# Redesigning a nanobody against a STAS/SEC14 domain protein

The target is a STAS/SEC14 domain-containing protein from Aquaspirillaceae.

Target sequence: MISIQHRPYGLDVALFGTFTVDDFRAFETAVLAHAGQEGGVNVLLNLTGLLDFTVDMVLEELRFIREHQQDFGRVAIVSPEGWVSLAAHIAGLLSHTNSEYFDTPEDALTWVSGQ

Starting nanobody, numbered sequentially: QVQLVESGGGLVQAGGSLRLSCAASGRTFSIFAMGWFRQAQGKEREFVATIIWSTGFTYYTNSVKGRFTISRDDATNTVYLQMNSLKPEDTAIYYCAAIDPSRYTIRQMIKAMEYWGQGTQVTVSS

In silico complex, binder last:
């Protein structure tokens, strides 16, 4: 499941329960709604509620990130210990973007909002 | 129809390293997830690491994070497990496994592995 809120800095995204391909398409739509924004859209991605995800979602994630690297601004990732592999996968695909890992949502918010 | 053959096991001192190999044959493996599992004497078989071949996505059990690395070689259809900083509690028979993951979540595919190798012994002396 996914929660997406629009903030002054960009997208406030939380993943929880099982993250599916349909949930990823909602995220994809939100990112594309910021198409043409200079510097791309900033994203706070909170994974602390994430329990599992579908394999087909991993495939769609890879395709989207490869095609849309230029559409992302700062990407702050709050990753629980259990999902370090997903966070590392995202970071590897965004190696040419400005992304950073955080233990807490508070630190992620400070960084992604420019301060 | 799918054959998995492990190699690279052996005896090593604590703090040492080993690299396990799993050669896969019999099918196109680009659609598979591959994994390593282990079974210590008197214990149930446990998950160690997995890789989704097509994406390079990896997932590890907590006790091996930062010490073990799973990887693949497309040219040889081989999956590796690089094991560093080995501990006596890593002593086990290590098994390679495979599944078509397309209908599963990550946790489901780990529990549903379909194809298995014969295993290779890893012994870590203190």
């Amino acid at each position: 499941m996914i929660s997406i809120q629009h903030r002054p800095y960009g997208l406030d995204v939380a993943l929880f329960g099982t993250f599916t391909v349909d949930d990823f398409r909602a995220f994809e739509t939100a990112v594309l709604a910021h198409a043409g924004q200079e510097g791309g859209v900033n994203v706070l991605l909170n994974l602390t509620g994430l329990l599992d995800f579908t394999v087909d979602m991993v495939l769609e994630e890879l395709r989207f990130i490869r095609e849309h690297q230029q559409d992302f601004g700062r990407v702050a990732i709050v990753s629980p210990e259990g999902w370090v592999s997903l966070a590392a996968h995202i970071a590897g695909l965004l190696s040419h973007t400005n992304s950073e890992y955080f233990d807490t949502p508070e630190d992620a918010l400070t960084w992604v909002s420019g301060q | 129809q799918v054959q998995l053959v492990e190699s690279g096991g052996g005896l090593v001192q604590a703090g040492g390293s080993l690299r396990l190999s799993c050669a896969a044959s019999g099918r196109t493996f680009s659609i598979f997830a591959m994994g390593w599992f282990r079974q210590a004497q008197g214990k149930e078989r446990e998950f160690v690491a997995t890789i989704i071949w097509s994406t390079g996505f990896t997932y590890y059990t907590n006790s091996v994070k930062g010490r073990f690395t799973i990887s693949r070689d497309d040219a040889t259809n081989t999956v590796y497990l690089q094991m560093n900083s080995l501990k006596p509690e890593d002593t086990a028979i290590y098994y390679c496994a495979a599944i078509d993951p397309s209908r599963y979540t990550i946790r489901q595919m780990i529990k549903a592995m379909e194809y298995w190798g014969q295993g290779t012994q890893v012994t870590v002396s203190s």

All structures and binding outcomes here are computed predictions, untested by experiment.

## 1. T58P and P101D

The binder's T58, in CDR2, grazes target S85, while P101, in CDR3, rests against target V55. Together, T58P and P101D likely make a far looser binder than the starting design, which remains the parent. No reliable complex emerges. Proline may distort CDR2, or aspartate may put a charge against the nonpolar valine.

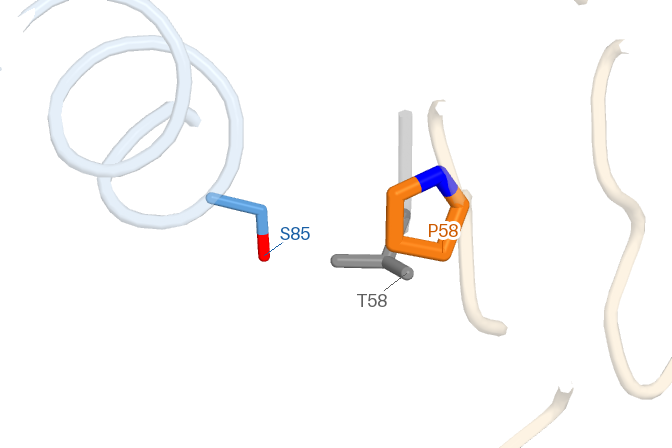
T58P near target S85, with the old side chain gray, the new one orange and target residues blue. In every panel, a dashed line is a polar contact in that particular model; the text follows the consensus of the predictions, so the two can differ.

## 2. W53L and R107H

The binder's W53 has no stable target contact. Its R107 lies against target D52 and W83 and hydrogen-bonds to D52 and the L51 backbone. With W53L and R107H, predicted affinity increases, making this the new parent.

Binder L53 also lacks a stable contact. H107 keeps the packing and its backbone bond to target D52, but trades the L51 bond for a side-chain bond to D52. That may help, though either change could be responsible.

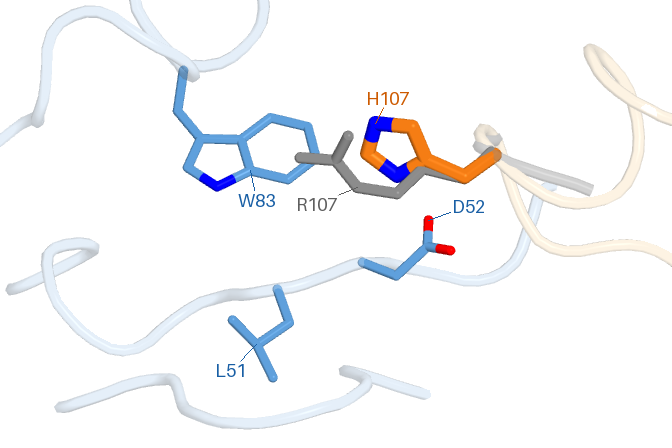
R107H beside target L51, D52 and W83.

## 3. Y104W and Q108K

Binder Y104 pairs backbone to backbone with target V55, and Q108 brushes target D52. Y104W with Q108K yields a binder predicted to grip far less firmly than the parent, with no dependable placement. The bulky tryptophan may disturb the backbone pairing, although lysine could also be responsible.

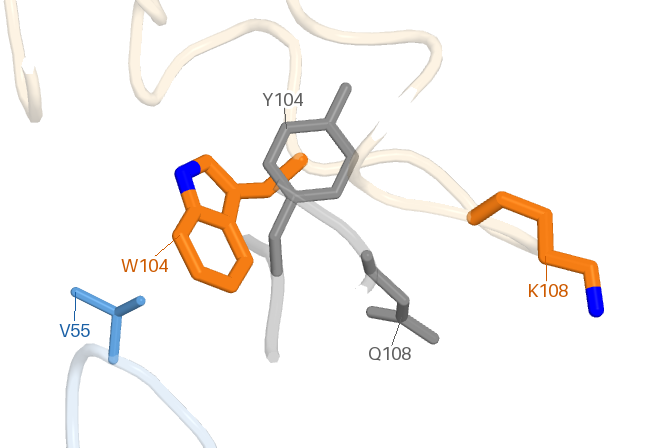
Y104W and Q108K with target V55.

## 4. F57V and Y104G

Binder F57 nestles among target F53, V58, L86 and H89, while Y104 bonds to the target's V55 backbone. In the model, F57V and Y104G together seem strongly unfavorable to binding, and no clear binding mode remains. Valine probably underfills the largely hydrophobic patch, and glycine may leave CDR3 too flexible.

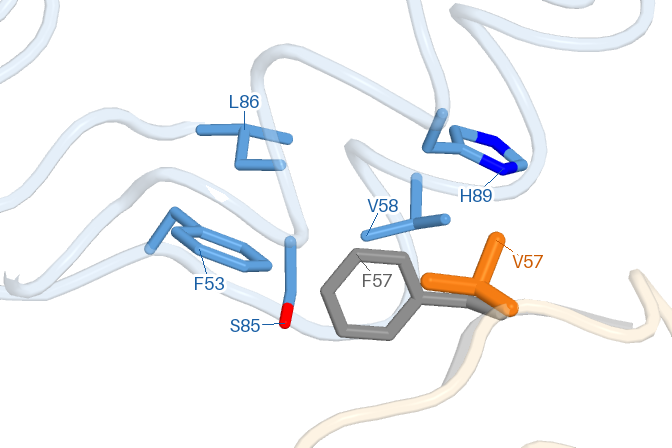
F57V among target F53, V58, S85, L86 and H89.

## 5. T55Y and T105Y

Binder T55 meets the target's helical V58, L59 and L62. Binder T105 hydrogen-bonds to target D52 and lies along D52, F53 and T54. The computed call on T55Y with T105Y is far worse, with no trustworthy complex. Either site may lack room for a tyrosine ring.

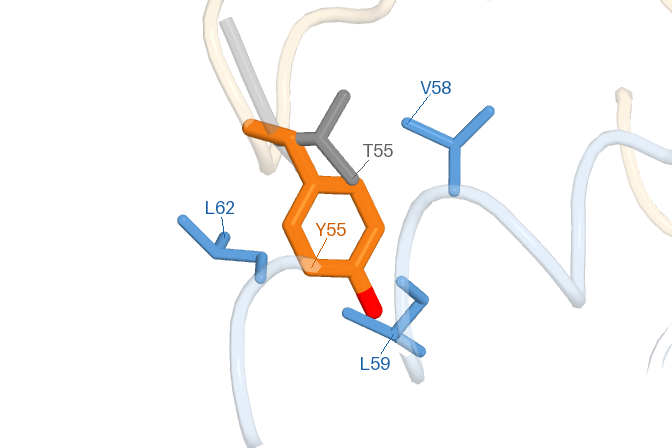
T55Y beside target V58, L59 and L62.

## 6. P101T and H107R

Binder P101 touches target V55, and H107 engages target D52 and W83. P101T and H107R likely loosen binding greatly, leaving the binder's position uncertain. Because the starting design accommodates R107, suspicion falls mainly on losing the proline.

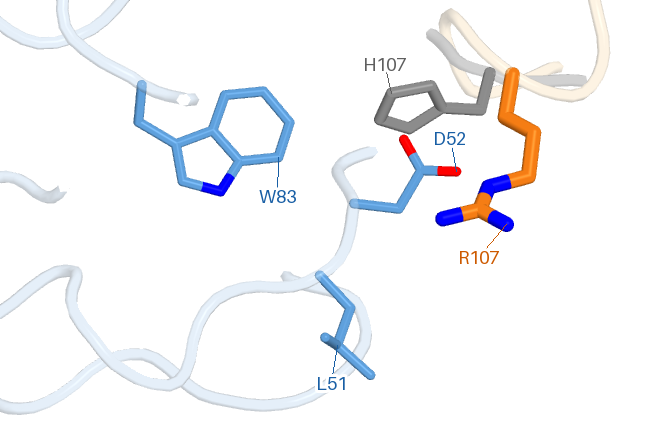
H107R beside target L51, D52 and W83.

## 7. F57L and Y104P

Binder F57 fills the patch around target F53 and L86, and Y104 pairs with target V55. With F57L and Y104P, predicted affinity drops sharply and no convincing interface forms. Proline has no backbone NH and restricts the chain, which could break the pairing. Leucine may also be a poor substitute for a flat ring.

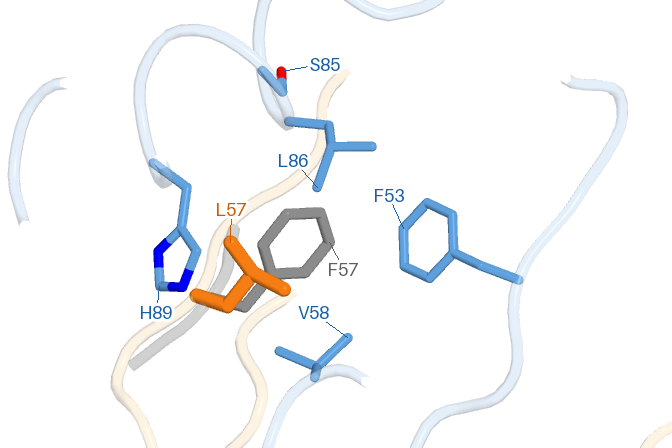
F57L among target F53, V58, S85, L86 and H89.

## 8. F57H and T105N

The binder's F57 and T105 both touch target F53, and T105 also bonds to target D52. F57H with T105N yields a much weaker modelled grip and no reliable arrangement. Histidine may be too polar for the patch, while asparagine can hydrogen-bond but lacks threonine's compact, branched shape.

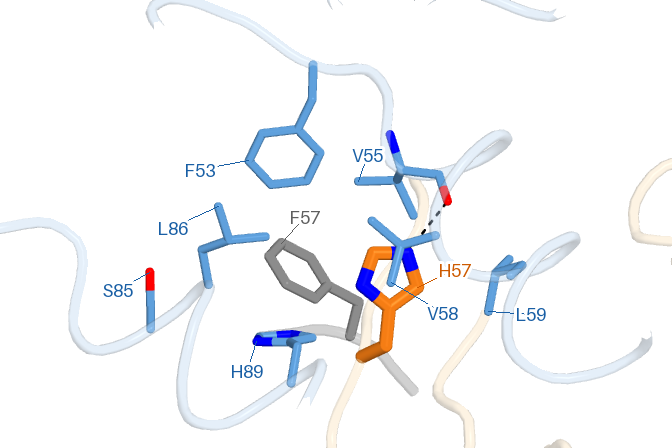
F57H with target F53, V55, V58, L59, S85, L86 and H89.

## 9. I52M and P101S

The binder's I52 and P101 both press against target V55. I52M and P101S together appear highly unfavorable to predicted binding.

M52 keeps that contact, but S101 loses it. Binder F32 now reaches V55 and Y60 bonds to target S85, while contacts with target T54, V58 and L86 are lost. Proline may be holding CDR3 in a shape that supports the wider interface.

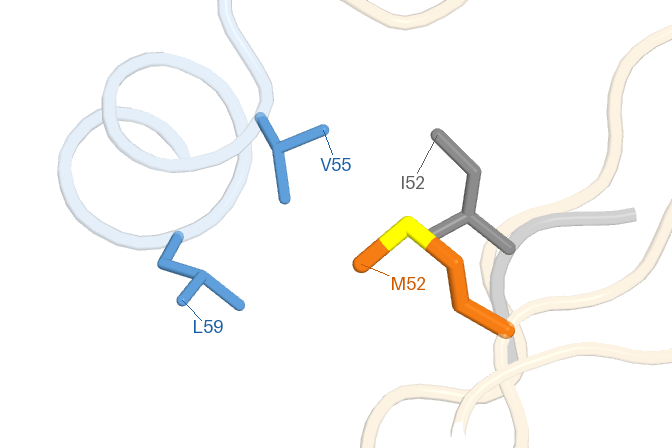
I52M near target V55 and L59.

## 10. Y59A and I106W

Binder Y59 leans on target W83. Binder I106 touches target F53 and uses its backbone to bond with D52 and F53. For Y59A with I106W, the prediction is far worse, and the complex is poorly defined. Alanine gives up an aromatic surface, and tryptophan may crowd the backbone bonds.

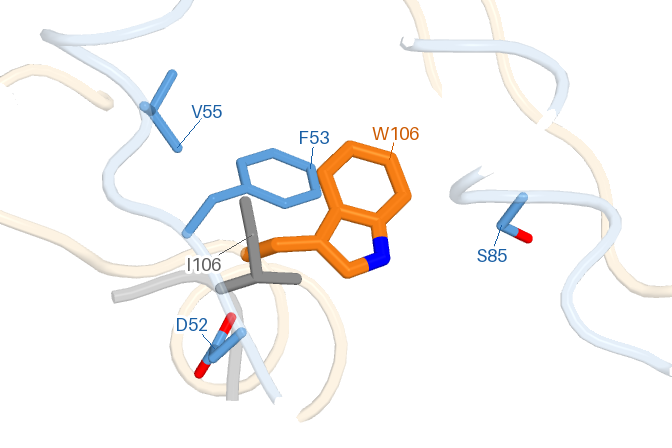
I106W with target D52, F53, V55 and S85.

## 11. S102T and I106F

Binder S102 makes no lasting contact, while I106 sits against target F53. S102T and I106F likely make a tighter binder, and both carry forward.

T102 just grazes target D56. F106 preserves the backbone bonds and touches target W83 as well as F53, although binder F57 loses target V58 and T105 loses target T54. Added aromatic packing plausibly explains the gain, but neither change is tested alone.

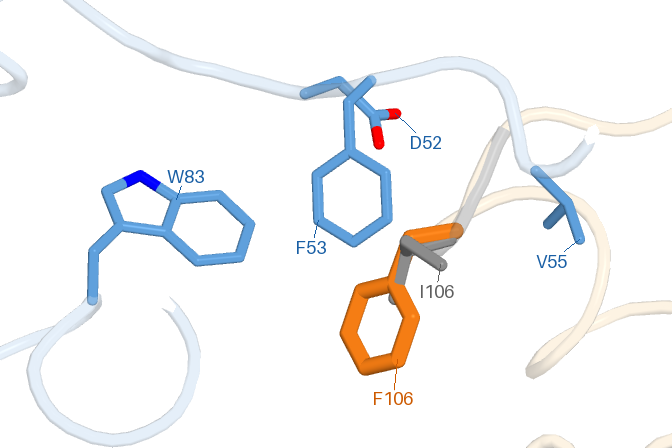
I106F with target D52, F53, V55 and W83.

## 12. S54Y and T102I

Binder S54 skims target L59 and L62, and T102 lightly touches target D56. With S54Y and T102I, computed affinity falls far below the parent's, and no credible placement emerges. Tyrosine may collide with the helix, or isoleucine may be poorly suited beside the aspartate.

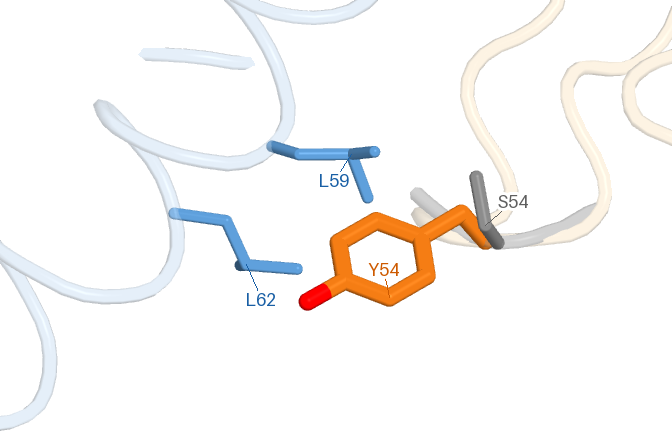
S54Y beside target L59 and L62.

## 13. P101V and Y104N

Binder P101 and Y104 hold target V55 through packing and a backbone bond, respectively. P101V with Y104N yields a binder expected to grip far less firmly, with no settled interface. Valine is nonpolar but lacks proline's ring, which may matter here, although losing the tyrosine could also explain the result.

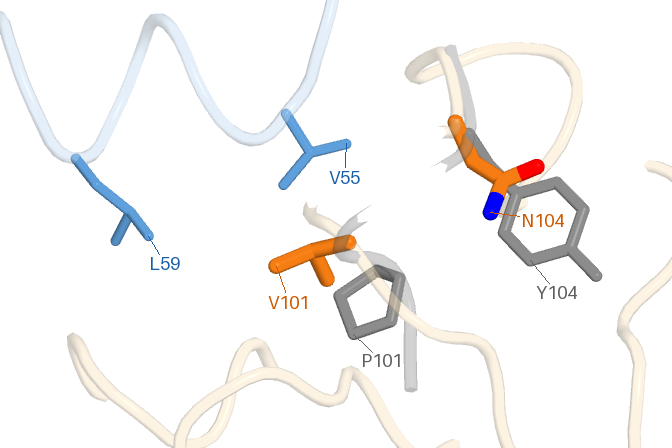
P101V and Y104N near target V55 and L59.

## 14. Y59M and P101L

In this parent, binder Y59 contacts target W83 and S85, and P101 still meets target V55. Y59M and P101L together seem very unfavorable to modelled binding.

The binder shifts: M59 trades target W83 for F53, and L101 leaves V55 as binder F32 gains it. Among other rearrangements, T105 loses target F53. Hydrophobicity alone apparently cannot replace the shapes of the original pair.

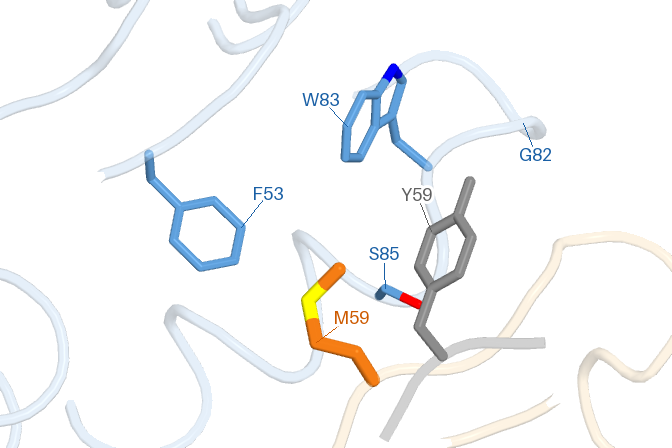
Y59M with target F53, G82, W83 and S85.

## 15. S54E and P101K

Binder S54 borders target L59 and L62, while P101 covers target V55. The predicted verdict on S54E with P101K is far worse.

Neither new residue holds a stable contact. Binder F32 again picks up target V55, but I52 loses it and T105 loses target F53. Long, charged side chains probably suit this nonpolar helix face poorly.

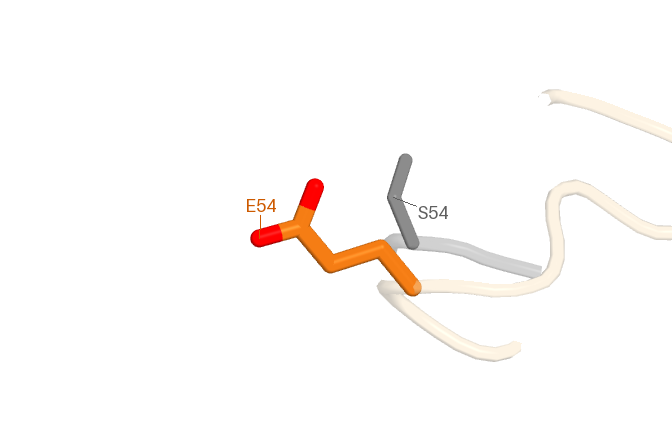
S54E on the binder, with no target residue close enough to draw.

## 16. S54A and Q108E

Binder S54 lightly touches target L59 and L62, as Q108 does target D52. S54A and Q108E likely tighten binding, and both are kept.

The new residues make the same glancing contacts, so the contacts do not explain the gain. Alanine may suit the leucines better than serine does, but its effect cannot be separated from glutamate's.

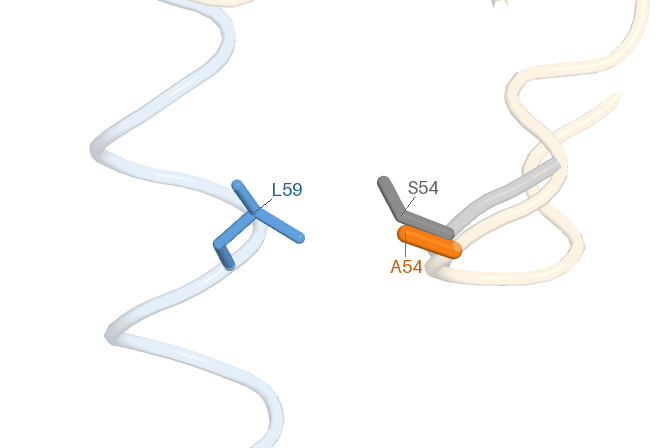
S54A beside target L59.

## What this target wants from a binder

Design 16 is the best overall, carrying W53L, S54A, S102T, I106F, R107H and Q108E. Its modelled interface is well defined, and it is predicted to bind far better than the starting nanobody.

Final sequence: QVQLVESGGGLVQAGGSLRLSCAASGRTFSIFAMGWFRQAQGKEREFVATIILATGFTYYTNSVKGRFTISRDDATNTVYLQMNSLKPEDTAIYYCAAIDPTRYTFHEMIKAMEYWGQGTQVTVSS

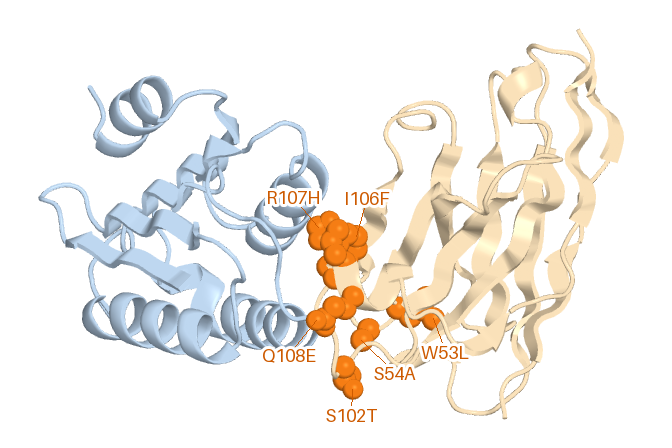
The final complex, with the target pale blue, the binder pale orange and side chains changed from the start as orange spheres.

The predictions favor a CDR3 that runs along target residues 51 to 55, with backbone hydrogen bonds from binder positions 104, 106 and 107. Compact, polar T105 and H107 bond to target D52, and in the final design H107 also reaches the target's L51 backbone. Aromatic F106 spans target F53 and W83.

Against the target's helices, the predictions favor closely fitting, mostly nonpolar side chains. Binder I52 and P101 meet target V55, small T55 fits against target V58, L59 and L62, and aromatic F57 occupies the patch around target F53, L86 and H89. Binder position 54 appears best kept small.

They argue against replacing binder P101, F57, Y59 or Y104, putting large rings at binder positions 54, 55 or 105, or placing charges against the hydrophobic helix face. Because every design pairs two changes, these preferences for individual residues remain inferences.